The target is a putative beta-lactamase-inhibitor-like PepSY-like domain-containing protein from Chitinophagaceae, possibly a single domain of it.

Target sequence: MKYVFSFVLSFIVVSFSAKAQQLFSVPDIVKQTFDKQYPDAQDLKWTNGLDNHAVRFTLGERKLKANYAPKGDWISTEEQVKMETLPEVVQEGFKNSKYKDWAVKDVVAVTKPRENANEYFIIVQKSAINKKKLVFDVKGRLYEELISL

Starting nanobody (VHH) sequence: QVQLQESGGGTVQPGGSLKLSCSAAPERGIRIYNMGWFRQAPGQEREFVAGILLGLGITYYADSVKGRFTISRDNAMNAVYLQMNSVKAEDTAVYYCAAITEFVSVKKRENVDYWGQGTQVTVSS

Co-folded model of the target and the binder:
Amino acid sequence: MKYVFSFVLSFIVVSFSAKAQQLFSVPDIVKQTFDKQYPDAQDLKWTNGLDNHAVRFTLGERKLKANYAPKGDWISTEEQVKMETLPEVVQEGFKNSKYKDWAVKDVVAVTKPRENANEYFIIVQKSAINKKKLVFDVKGRLYEELISL
Amino acid sequence: QVQLQESGGGTVQPGGSLKLSCSAAPERGIRIYNMGWFRQAPGQEREFVAGILLGLGITYYADSVKGRFTISRDNAMNAVYLQMNSVKAEDTAVYYCAAITEFVSVKKRENVDYWGQGTQVTVSS
């Protein structure tokens, strides 16, 4: 009688169960881009979206947030700053706005790949329910007013 | 495509001060993200000294110069300055201005896209 040798290879996929949570992970290219840009960053907190990945972090006392596309392209970096550090034209733009007497609650500088697309946010409040995010361009023009929470 | 002009090198006594300057002239459409200073002593590799991220003004220093050197920028110009205080014999080197046109760390020599010609700093007693 002829012998039939059945070679049964059991393939153990060691990592097949570890992939269940990849939908919420930060892409490696995004982490690599961030690490190249901010090697001394501490206190990292990632936020994952469908169209972007953001990381809040610190550099010493400075509080920052970097935003990236899924393919790793840097979109912007935001920093909490003081009013007096803004470009003079932006400070004048605020002083000439209808919000000049509102309480300033926060000031954010936004840097972008194209320098002329940089933005400055001034968060202002008149009352507990009346809070606005004012968006200024590099020429000090107030071009957007958003309801802020 | 970026021209760098250095100045301010020379001879200084130990414990003295010297200020280096570098201005950049990028061609239209080229953004400089980082500028900084490297140095090279005879027989040594070019090493990082100090750097600044131009947009946010974030500064970096080699451990050997922290507290003695200060990097700064001129917001109206693509220019950076290295204030060298309390200089030591070990600070003797050719100092090179560096510019980076990608948003990556200035600390690494391989990330530098453009170099100046170098300026000699000599600390002698």

Residues are numbered sequentially along each chain, not by an antibody scheme. All structures and binding effects here are computed, not measured.

The site includes the target's helix end and loop from Lys36 to Asp40, strand residues Leu59, Arg62, Thr77 and Thr111, and loop residues Trp74, Lys112 and Pro113. Of the nanobody's binding loops, CDR1 starts against Lys112 and Pro113, CDR2 lies on the strands, and CDR3 meets Trp74 and the stretch from Lys36 to Asp40. Each step alters the working design, the best so far, and is compared with it. All changes are in the binder.

## Step 1: Tyr33, Phe103 and Ser105

What happens with Tyr33 to Thr, Phe103 to Leu and Ser105 to Gln? Tyr33 hydrogen-bonds to the backbone of target Pro113, and Phe103 rests against target Gln37, Tyr38 and Trp74. Ser105 touches target Pro39 and shares a backbone-to-backbone hydrogen bond with Lys36.

Result: The variant is a far poorer predicted binder and cannot be placed reliably on the target. Losing two aromatic rings may explain this, but no single change can be blamed.

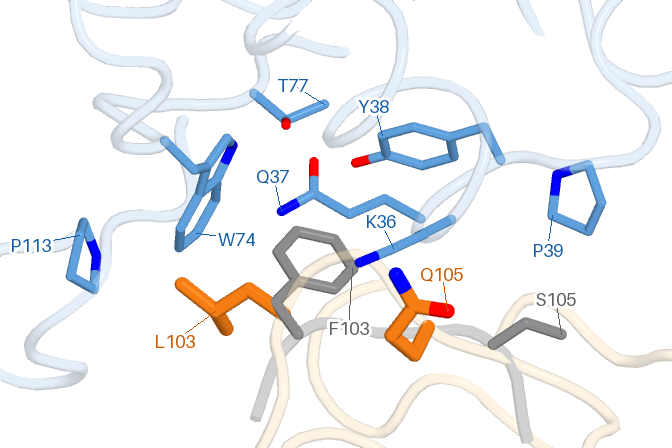
Phe103 to Leu and Ser105 to Gln, overlaid on the earlier pose, with old side chains gray, new ones orange, and target residues including Lys36, Tyr38 and Trp74 blue. Dashes in these pictures mark polar contacts in a single prediction; a bond that most other predictions lack is treated as absent in the text.

## Step 2: Lysine at 56

In CDR2, Leu56 lies against target Thr77 and Thr111, while its backbone hydrogen-bonds to target Arg62. How does Leu56 to Lys fare?

Result: It is predicted to impair binding greatly, leaving the binder's position uncertain. A charged group may be costly to shield from water in the spot that leucine covers.

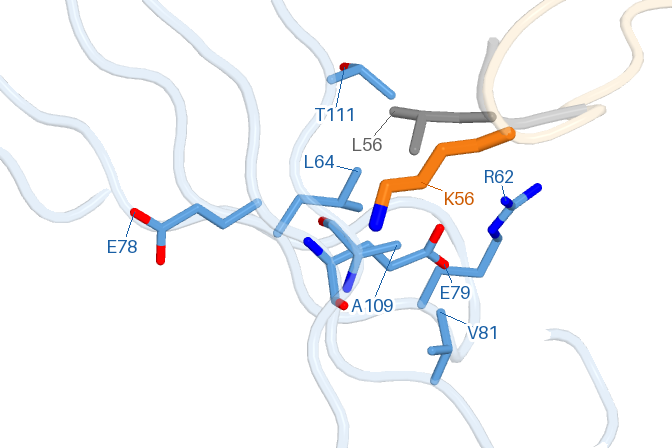
Leu56 to Lys, overlaid on the earlier pose, near target Arg62, Leu64, Glu79 and Thr111.

## Step 3: Phenylalanine at 56

What about Leu56 to Phe, which offers the same target threonines an aromatic ring?

Result: This is a poorer predicted binder, though the drop is smaller than with lysine. No dependable arrangement emerges. Phenylalanine keeps the nonpolar character, so its larger, flatter shape is the likely difficulty.

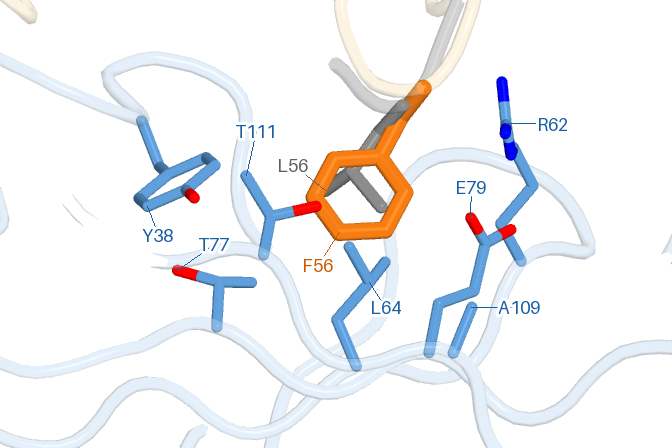
Leu56 to Phe among target Tyr38, Arg62, Thr77 and Thr111.

## Step 4: Arg31, Ile58 and Phe103

Arg31 hydrogen-bonds to the target backbone at Lys112 and Pro113, Ile58 leans on target Leu59, and Phe103 meets target Gln37, Tyr38 and Trp74. What follows from Arg31 to Ile, Ile58 to Phe and Phe103 to Val?

Result: Together they are predicted to impair binding severely, and the new contacts are unclear. Isoleucine's side chain cannot make arginine's hydrogen bonds, valine covers less than a ring, and Phe58 could crowd its neighbors. Any of these may contribute.

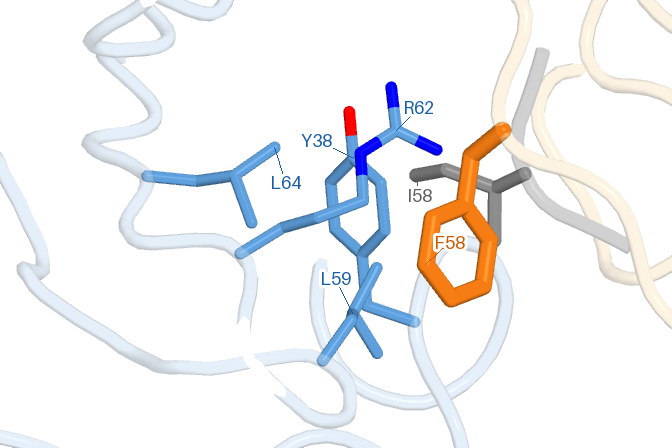
Ile58 to Phe beside target Tyr38, Leu59, Arg62 and Leu64.

## Step 5: Tyr33, Gly55 and Ser105

How does the binder respond to Tyr33 to Asn, Gly55 to Thr and Ser105 to Leu? Tyr33 bonds to the backbone of target Pro113, Gly55 grazes target Thr111, and Ser105 sits along target Lys36 and Pro39.

Result: It becomes a much poorer predicted binder, with no trustworthy placement. Asparagine may fall short of Pro113, or the larger residues at 55 and 105 may lack room.

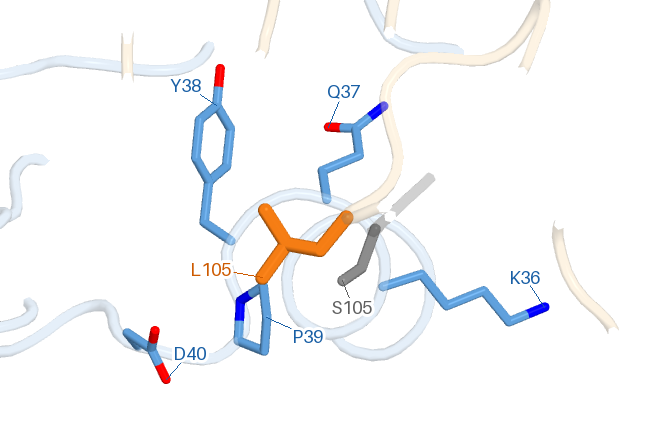
Ser105 to Leu, overlaid on the earlier pose, along target Lys36 to Asp40.

## Step 6: Tryptophan at 56

What does Leu56 to Trp do where leucine meets target Thr77 and Thr111?

Result: The change is predicted to impair binding greatly, and the complex is too uncertain to read. Tryptophan fares worse than phenylalanine, which suggests limited space here.

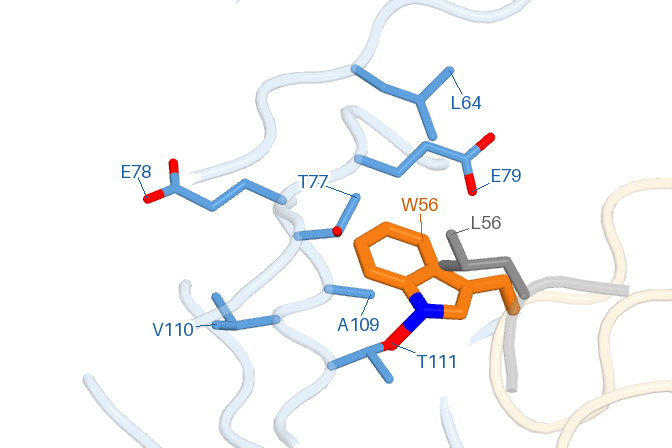
Leu56 to Trp near target Leu64, Thr77, Glu79 and Thr111.

## Step 7: Leu56, Tyr60 and Phe103

Leu56 covers the target threonines, Tyr60 in CDR2 only brushes target Gln37 and Asp40, and Phe103 lies against target Gln37, Tyr38 and Trp74. What comes of Leu56 to Val, Tyr60 to Lys and Phe103 to Tyr?

Result: The variant is a far poorer predicted binder with no reliable fit, so the starting sequence remains the working design. Valine may underfill leucine's space, or the hydroxyl at 103 may be hard to accommodate, but the three changes cannot be separated.

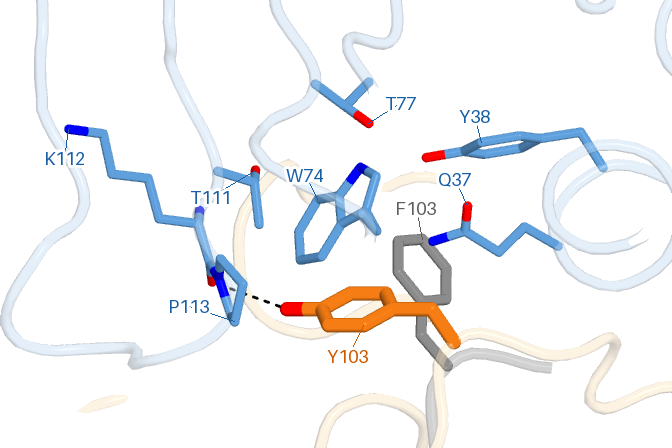
Phe103 to Tyr near target Gln37, Tyr38, Trp74 and Pro113.

## Step 8: Tyr33 and Leu53

Tyr33 in CDR1 hydrogen-bonds to the backbone of target Pro113, while Leu53 in CDR2 scarcely reaches target Tyr38. What comes of Tyr33 to Trp with Leu53 to Asn?

Result: The pair is predicted to improve binding greatly, and both enter the working design. Trp33 settles against target Trp74 and Pro113, while Asn53 makes no lasting contact. Binder Leu56 gains contact with target Tyr38, and Arg31 loses its bond to target Lys112. Tryptophan's broad face suits aromatic and proline rings and may outweigh the lost hydrogen bonds, though Asn53 could contribute indirectly.

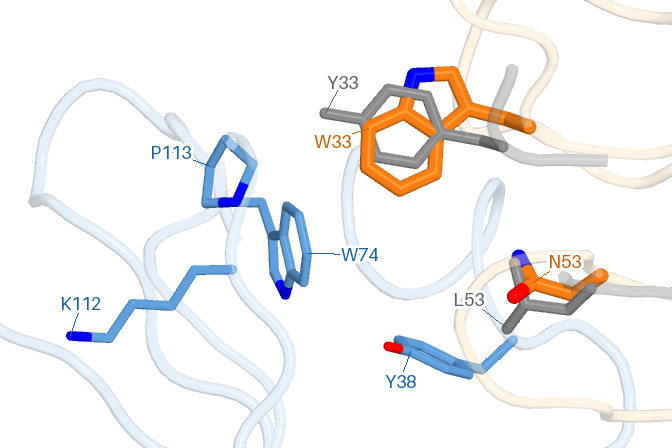
Tyr33 to Trp and Leu53 to Asn with target Tyr38, Trp74, Lys112 and Pro113.

## Step 9: Tyr60 and Lys107

Tyr60 now rests on target Pro39 and Asp40, and Lys107 in CDR3 forms a salt bridge with that aspartate. What is the effect of Tyr60 to Ile and Lys107 to His?

Result: Predicted binding is about the same, and neither change is kept. Ile60 touches Asp40 and His107 touches Pro39, without the salt bridge. The charge pair may be worth little, as is common where water competes for it.

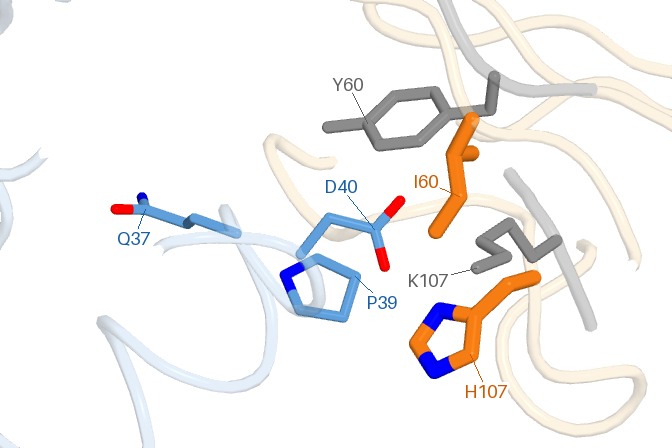
Tyr60 to Ile and Lys107 to His beside target Gln37, Pro39 and Asp40.

## Step 10: Ile30, Tyr60 and Lys107

What if Ile30 to Ser accompanies Tyr60 to Ile and Lys107 to His, the pair beside target Pro39 and Asp40? Ile30, in CDR1, has no consistent target contact.

Result: Predicted binding is essentially level, and the working design stands. Ser30 stays unengaged, Ile60 and His107 both meet Pro39, and binder Trp33 adds contact with target Thr111. Serine at 30 seems to matter little in this setting.

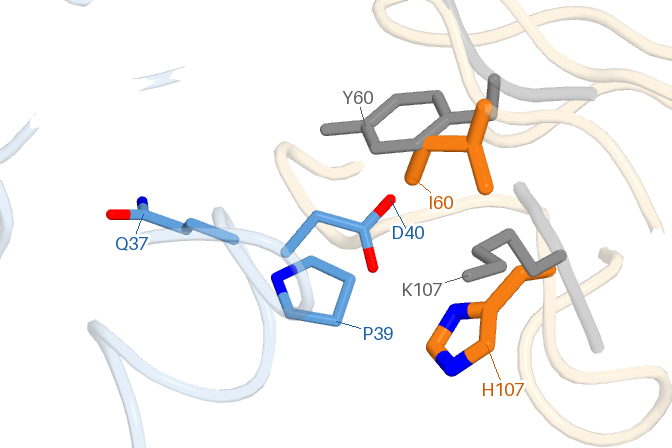
Tyr60 to Ile and Lys107 to His in this variant, with target Gln37, Pro39 and Asp40.

## Step 11: Leucine at 103

How does Phe103 to Leu fare alone, replacing the ring that meets target Gln37, Tyr38 and Trp74?

Result: It is predicted to impair binding severely, leaving no well-defined complex. Here the loss belongs to one position. Being nonpolar is apparently insufficient, and a flat ring probably matches the target's aromatic side chains better than a branched chain does.

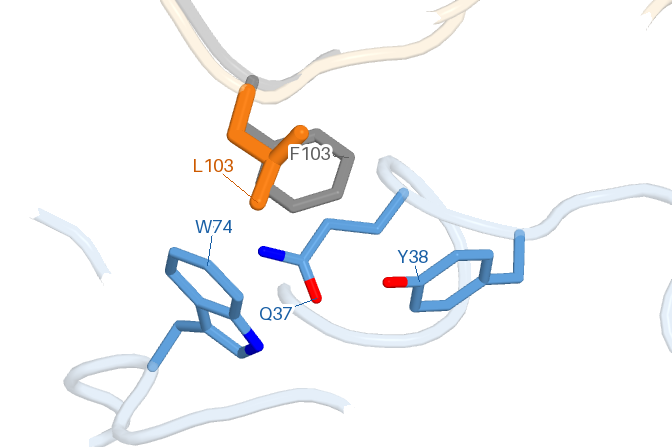
Phe103 to Leu against target Gln37, Tyr38 and Trp74.

## Step 12: Trp33, Gly57 and Phe103

Trp33 covers target Trp74 and Pro113, the Gly57 backbone bonds to target Arg62, and Phe103 contacts target Gln37, Tyr38 and Trp74. What do Trp33 to Tyr, Gly57 to Asp and Phe103 to Tyr bring?

Result: The variant is a far poorer predicted binder. Tyr33 keeps tryptophan's partners and bonds to the Pro113 backbone, Asp57 retains the Arg62 bond, and binder Arg31 gains bonds to the target backbone at Lys112 and Arg114. Tyr103 adds a backbone bond to Gln37, but both it and binder Leu56 lose target Tyr38. That loss, or the cost of burying polar groups, may outweigh the added hydrogen bonds.

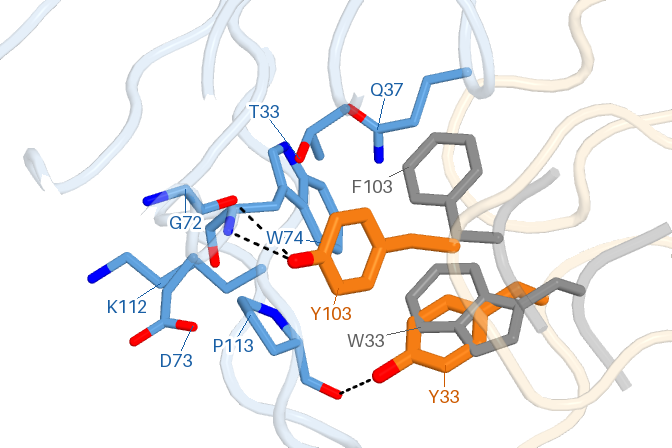
Phe103 to Tyr and Trp33 to Tyr near target Gln37, Trp74, Lys112 and Pro113.

## Step 13: Gly29, Ile30 and Gly55

Gly29 and Ile30 in CDR1 have no regular target partner, and Gly55 in CDR2 just skims target Thr111. What happens with Gly29 to Phe, Ile30 to Ser and Gly55 to Ala?

Result: This is a better predicted binder and becomes the working design. Phe29 and Ser30 make no stable contact and Ala55 still only skims Thr111, so the contacts do not explain the gain. Replacing flexible glycines might steady the loops.

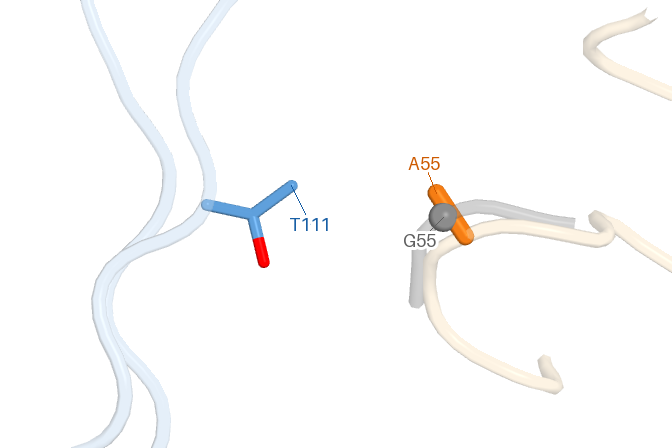
Gly55 to Ala beside target Thr111.

## Step 14: Ile58, Tyr60 and Phe103

How do Ile58 to Val, Tyr60 to Phe and Phe103 to Trp fare? Ile58 now touches target Tyr38 and Leu59, Tyr60 lies over target Pro39 and Asp40, and Phe103 meets target Gln37, Tyr38 and Trp74.

Result: Although each is chemically conservative, the set is predicted to impair binding greatly, and its placement is doubtful. Tryptophan may be too large at 103, though the trimmed side chains at 58 and 60 could also matter.

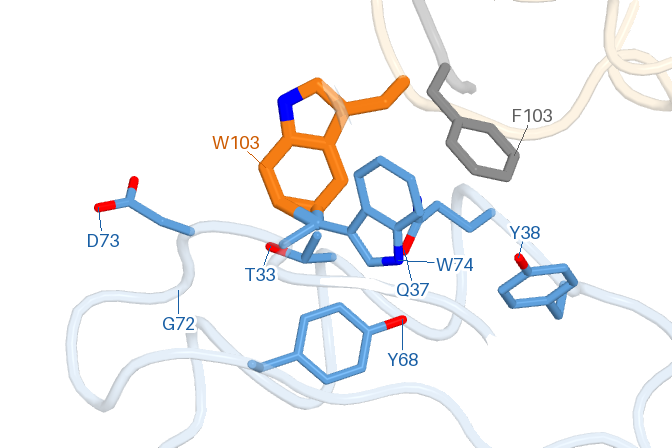
Phe103 to Trp among target Gln37, Tyr38, Tyr68 and Trp74.

## Step 15: Alanine at 100

Ile100 in CDR3 has no sustained contact with the target. What does Ile100 to Ala do?

Result: It is predicted to improve binding and is carried forward. Ala100 does not engage the target either, but binder Lys107 gains contact with target Pro39, while Phe103 loses target Tyr38. The effect is probably indirect, perhaps letting CDR3 settle differently.

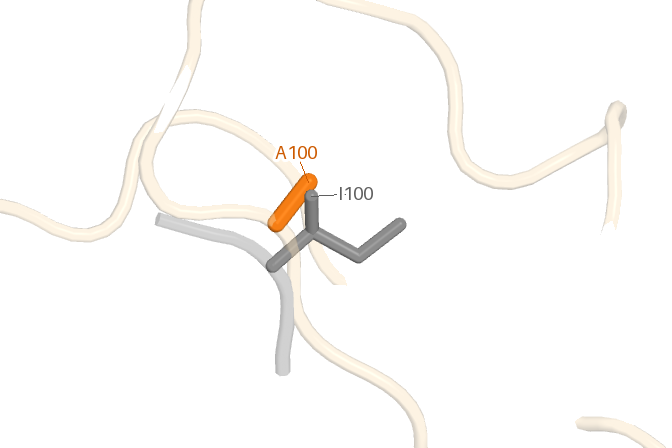
Ile100 to Ala, with no target residue close enough to be drawn.

## Step 16: Ser30 and Trp33

What follows from Ser30 to Ile and Trp33 to Tyr, both returns to starting residues? Ser30 has no regular partner, and Trp33 rests on target Trp74 and Pro113.

Result: The variant is a poorer predicted binder and is dropped. Ile30 remains unengaged, and Tyr33 only grazes Pro113. Since position 30 makes little difference in step 10, the smaller ring at 33 is the likelier cause, though it is not tested alone.

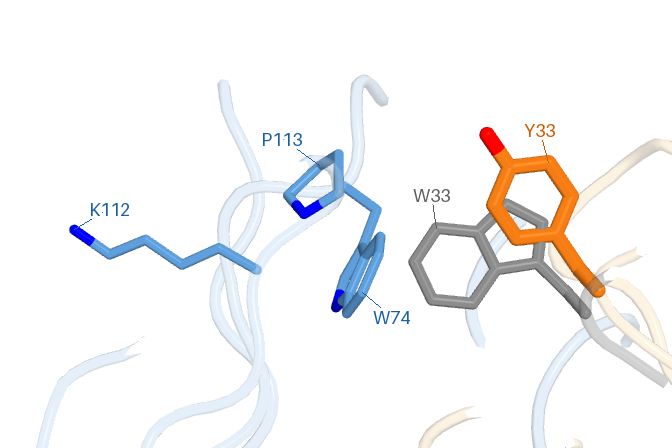
Trp33 to Tyr near target Trp74, Lys112 and Pro113.

## Step 17: Tyr60 and Lys107 revisited

Tyr60 now hydrogen-bonds to the backbone of target Gln37. Both it and Lys107 touch target Pro39 and Asp40, with the lysine's salt bridge intact. How do Tyr60 to Ile and Lys107 to His fare here?

Result: Predicted binding hardly moves, and the pair is not adopted. Ile60 covers Pro39 and Asp40, and His107 meets Pro39. The hydrogen bond and salt bridge both disappear, suggesting that simple surface contact serves about as well on this loop.

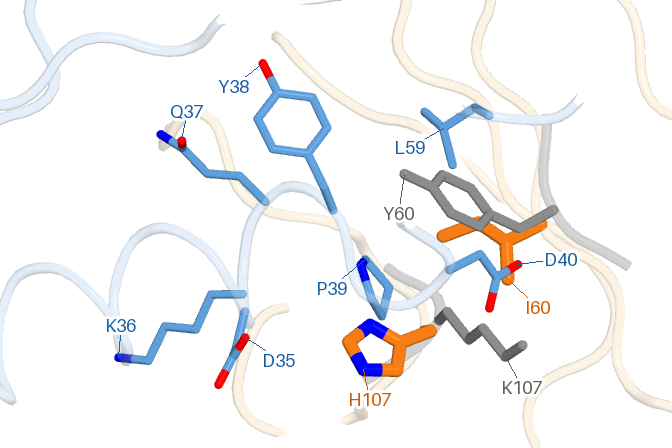
Tyr60 to Ile and Lys107 to His along target Asp35 to Asp40.

## Step 18: Asparagine at 58

Ile58 in CDR2 sits against target Tyr38 and Leu59. What is the effect of Ile58 to Asn, a polar residue of similar size?

Result: The change is predicted to impair binding and is not kept. Asn58 retains Leu59 but loses Tyr38, which binder Phe103 regains. Gly57 loses its bond to target Arg62, and Tyr60 its contact with target Pro39 and Asp40. An amide probably suits this nonpolar patch less well, unsettling nearby CDR2 residues.

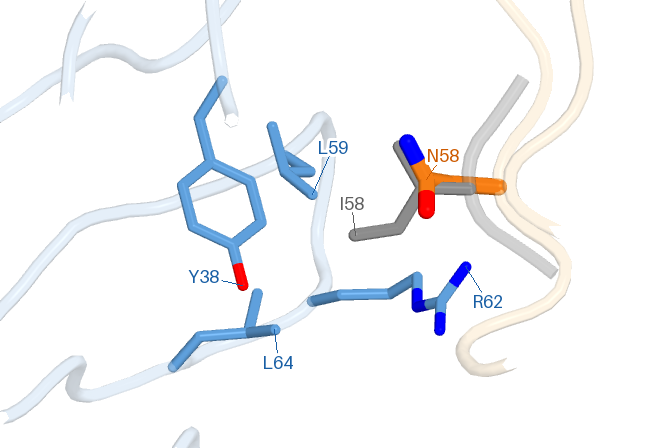
Ile58 to Asn beside target Tyr38, Leu59, Arg62 and Leu64.

## The resulting design

The best design is the one from step 15, a far better predicted binder than the start, with a confidently modelled interface. It carries Gly29 to Phe, Ile30 to Ser, Tyr33 to Trp, Leu53 to Asn, Gly55 to Ala and Ile100 to Ala.

Final sequence: QVQLQESGGGTVQPGGSLKLSCSAAPERFSRIWNMGWFRQAPGQEREFVAGINLALGITYYADSVKGRFTISRDNAMNAVYLQMNSVKAEDTAVYYCAAATEFVSVKKRENVDYWGQGTQVTVSS

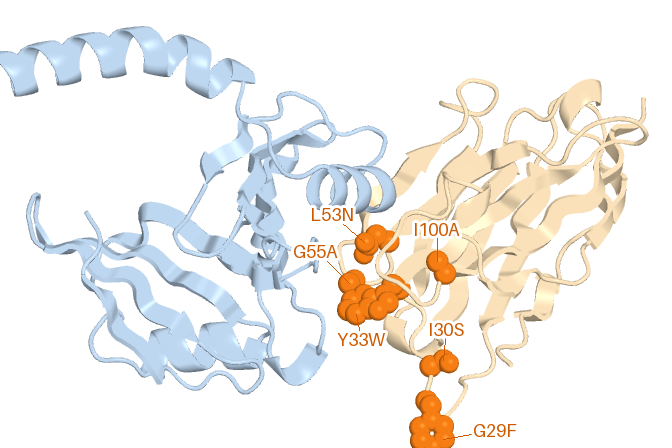
The whole final complex, with the target pale blue, the binder pale orange, and side chains that differ from the start as orange spheres.

## What this target wants

The predictions favor nonpolar side chains of particular shapes at the heart of the interface: Phe103 against target Gln37 and Trp74, Leu56 against target Tyr38, and Ile58 against target Tyr38 and Leu59. They also favor designs with Trp33 across target Trp74 and Pro113, although its gain arrives together with Asn53.

Around these, the backbones of binder Leu56 and Gly57 bond to target Arg62. Binder Val104 rests on target Lys36, whose backbone bonds to binder Ser105 and Asn111. Near target Pro39 and Asp40 there is more freedom, with Ile60 and His107 together serving about as well as tyrosine and lysine. Positions with little direct contact count too: the predictions favor a small residue at 100 and, as a group, Phe29, Ser30 and Ala55.

They disfavor lysine or large rings at 56, asparagine at 58, and leucine at 103. Every other replacement tried for Phe103 also belongs to a far poorer predicted binder, though always alongside further changes. Overall, they appear to reward a close nonpolar fit more than additional hydrogen bonds.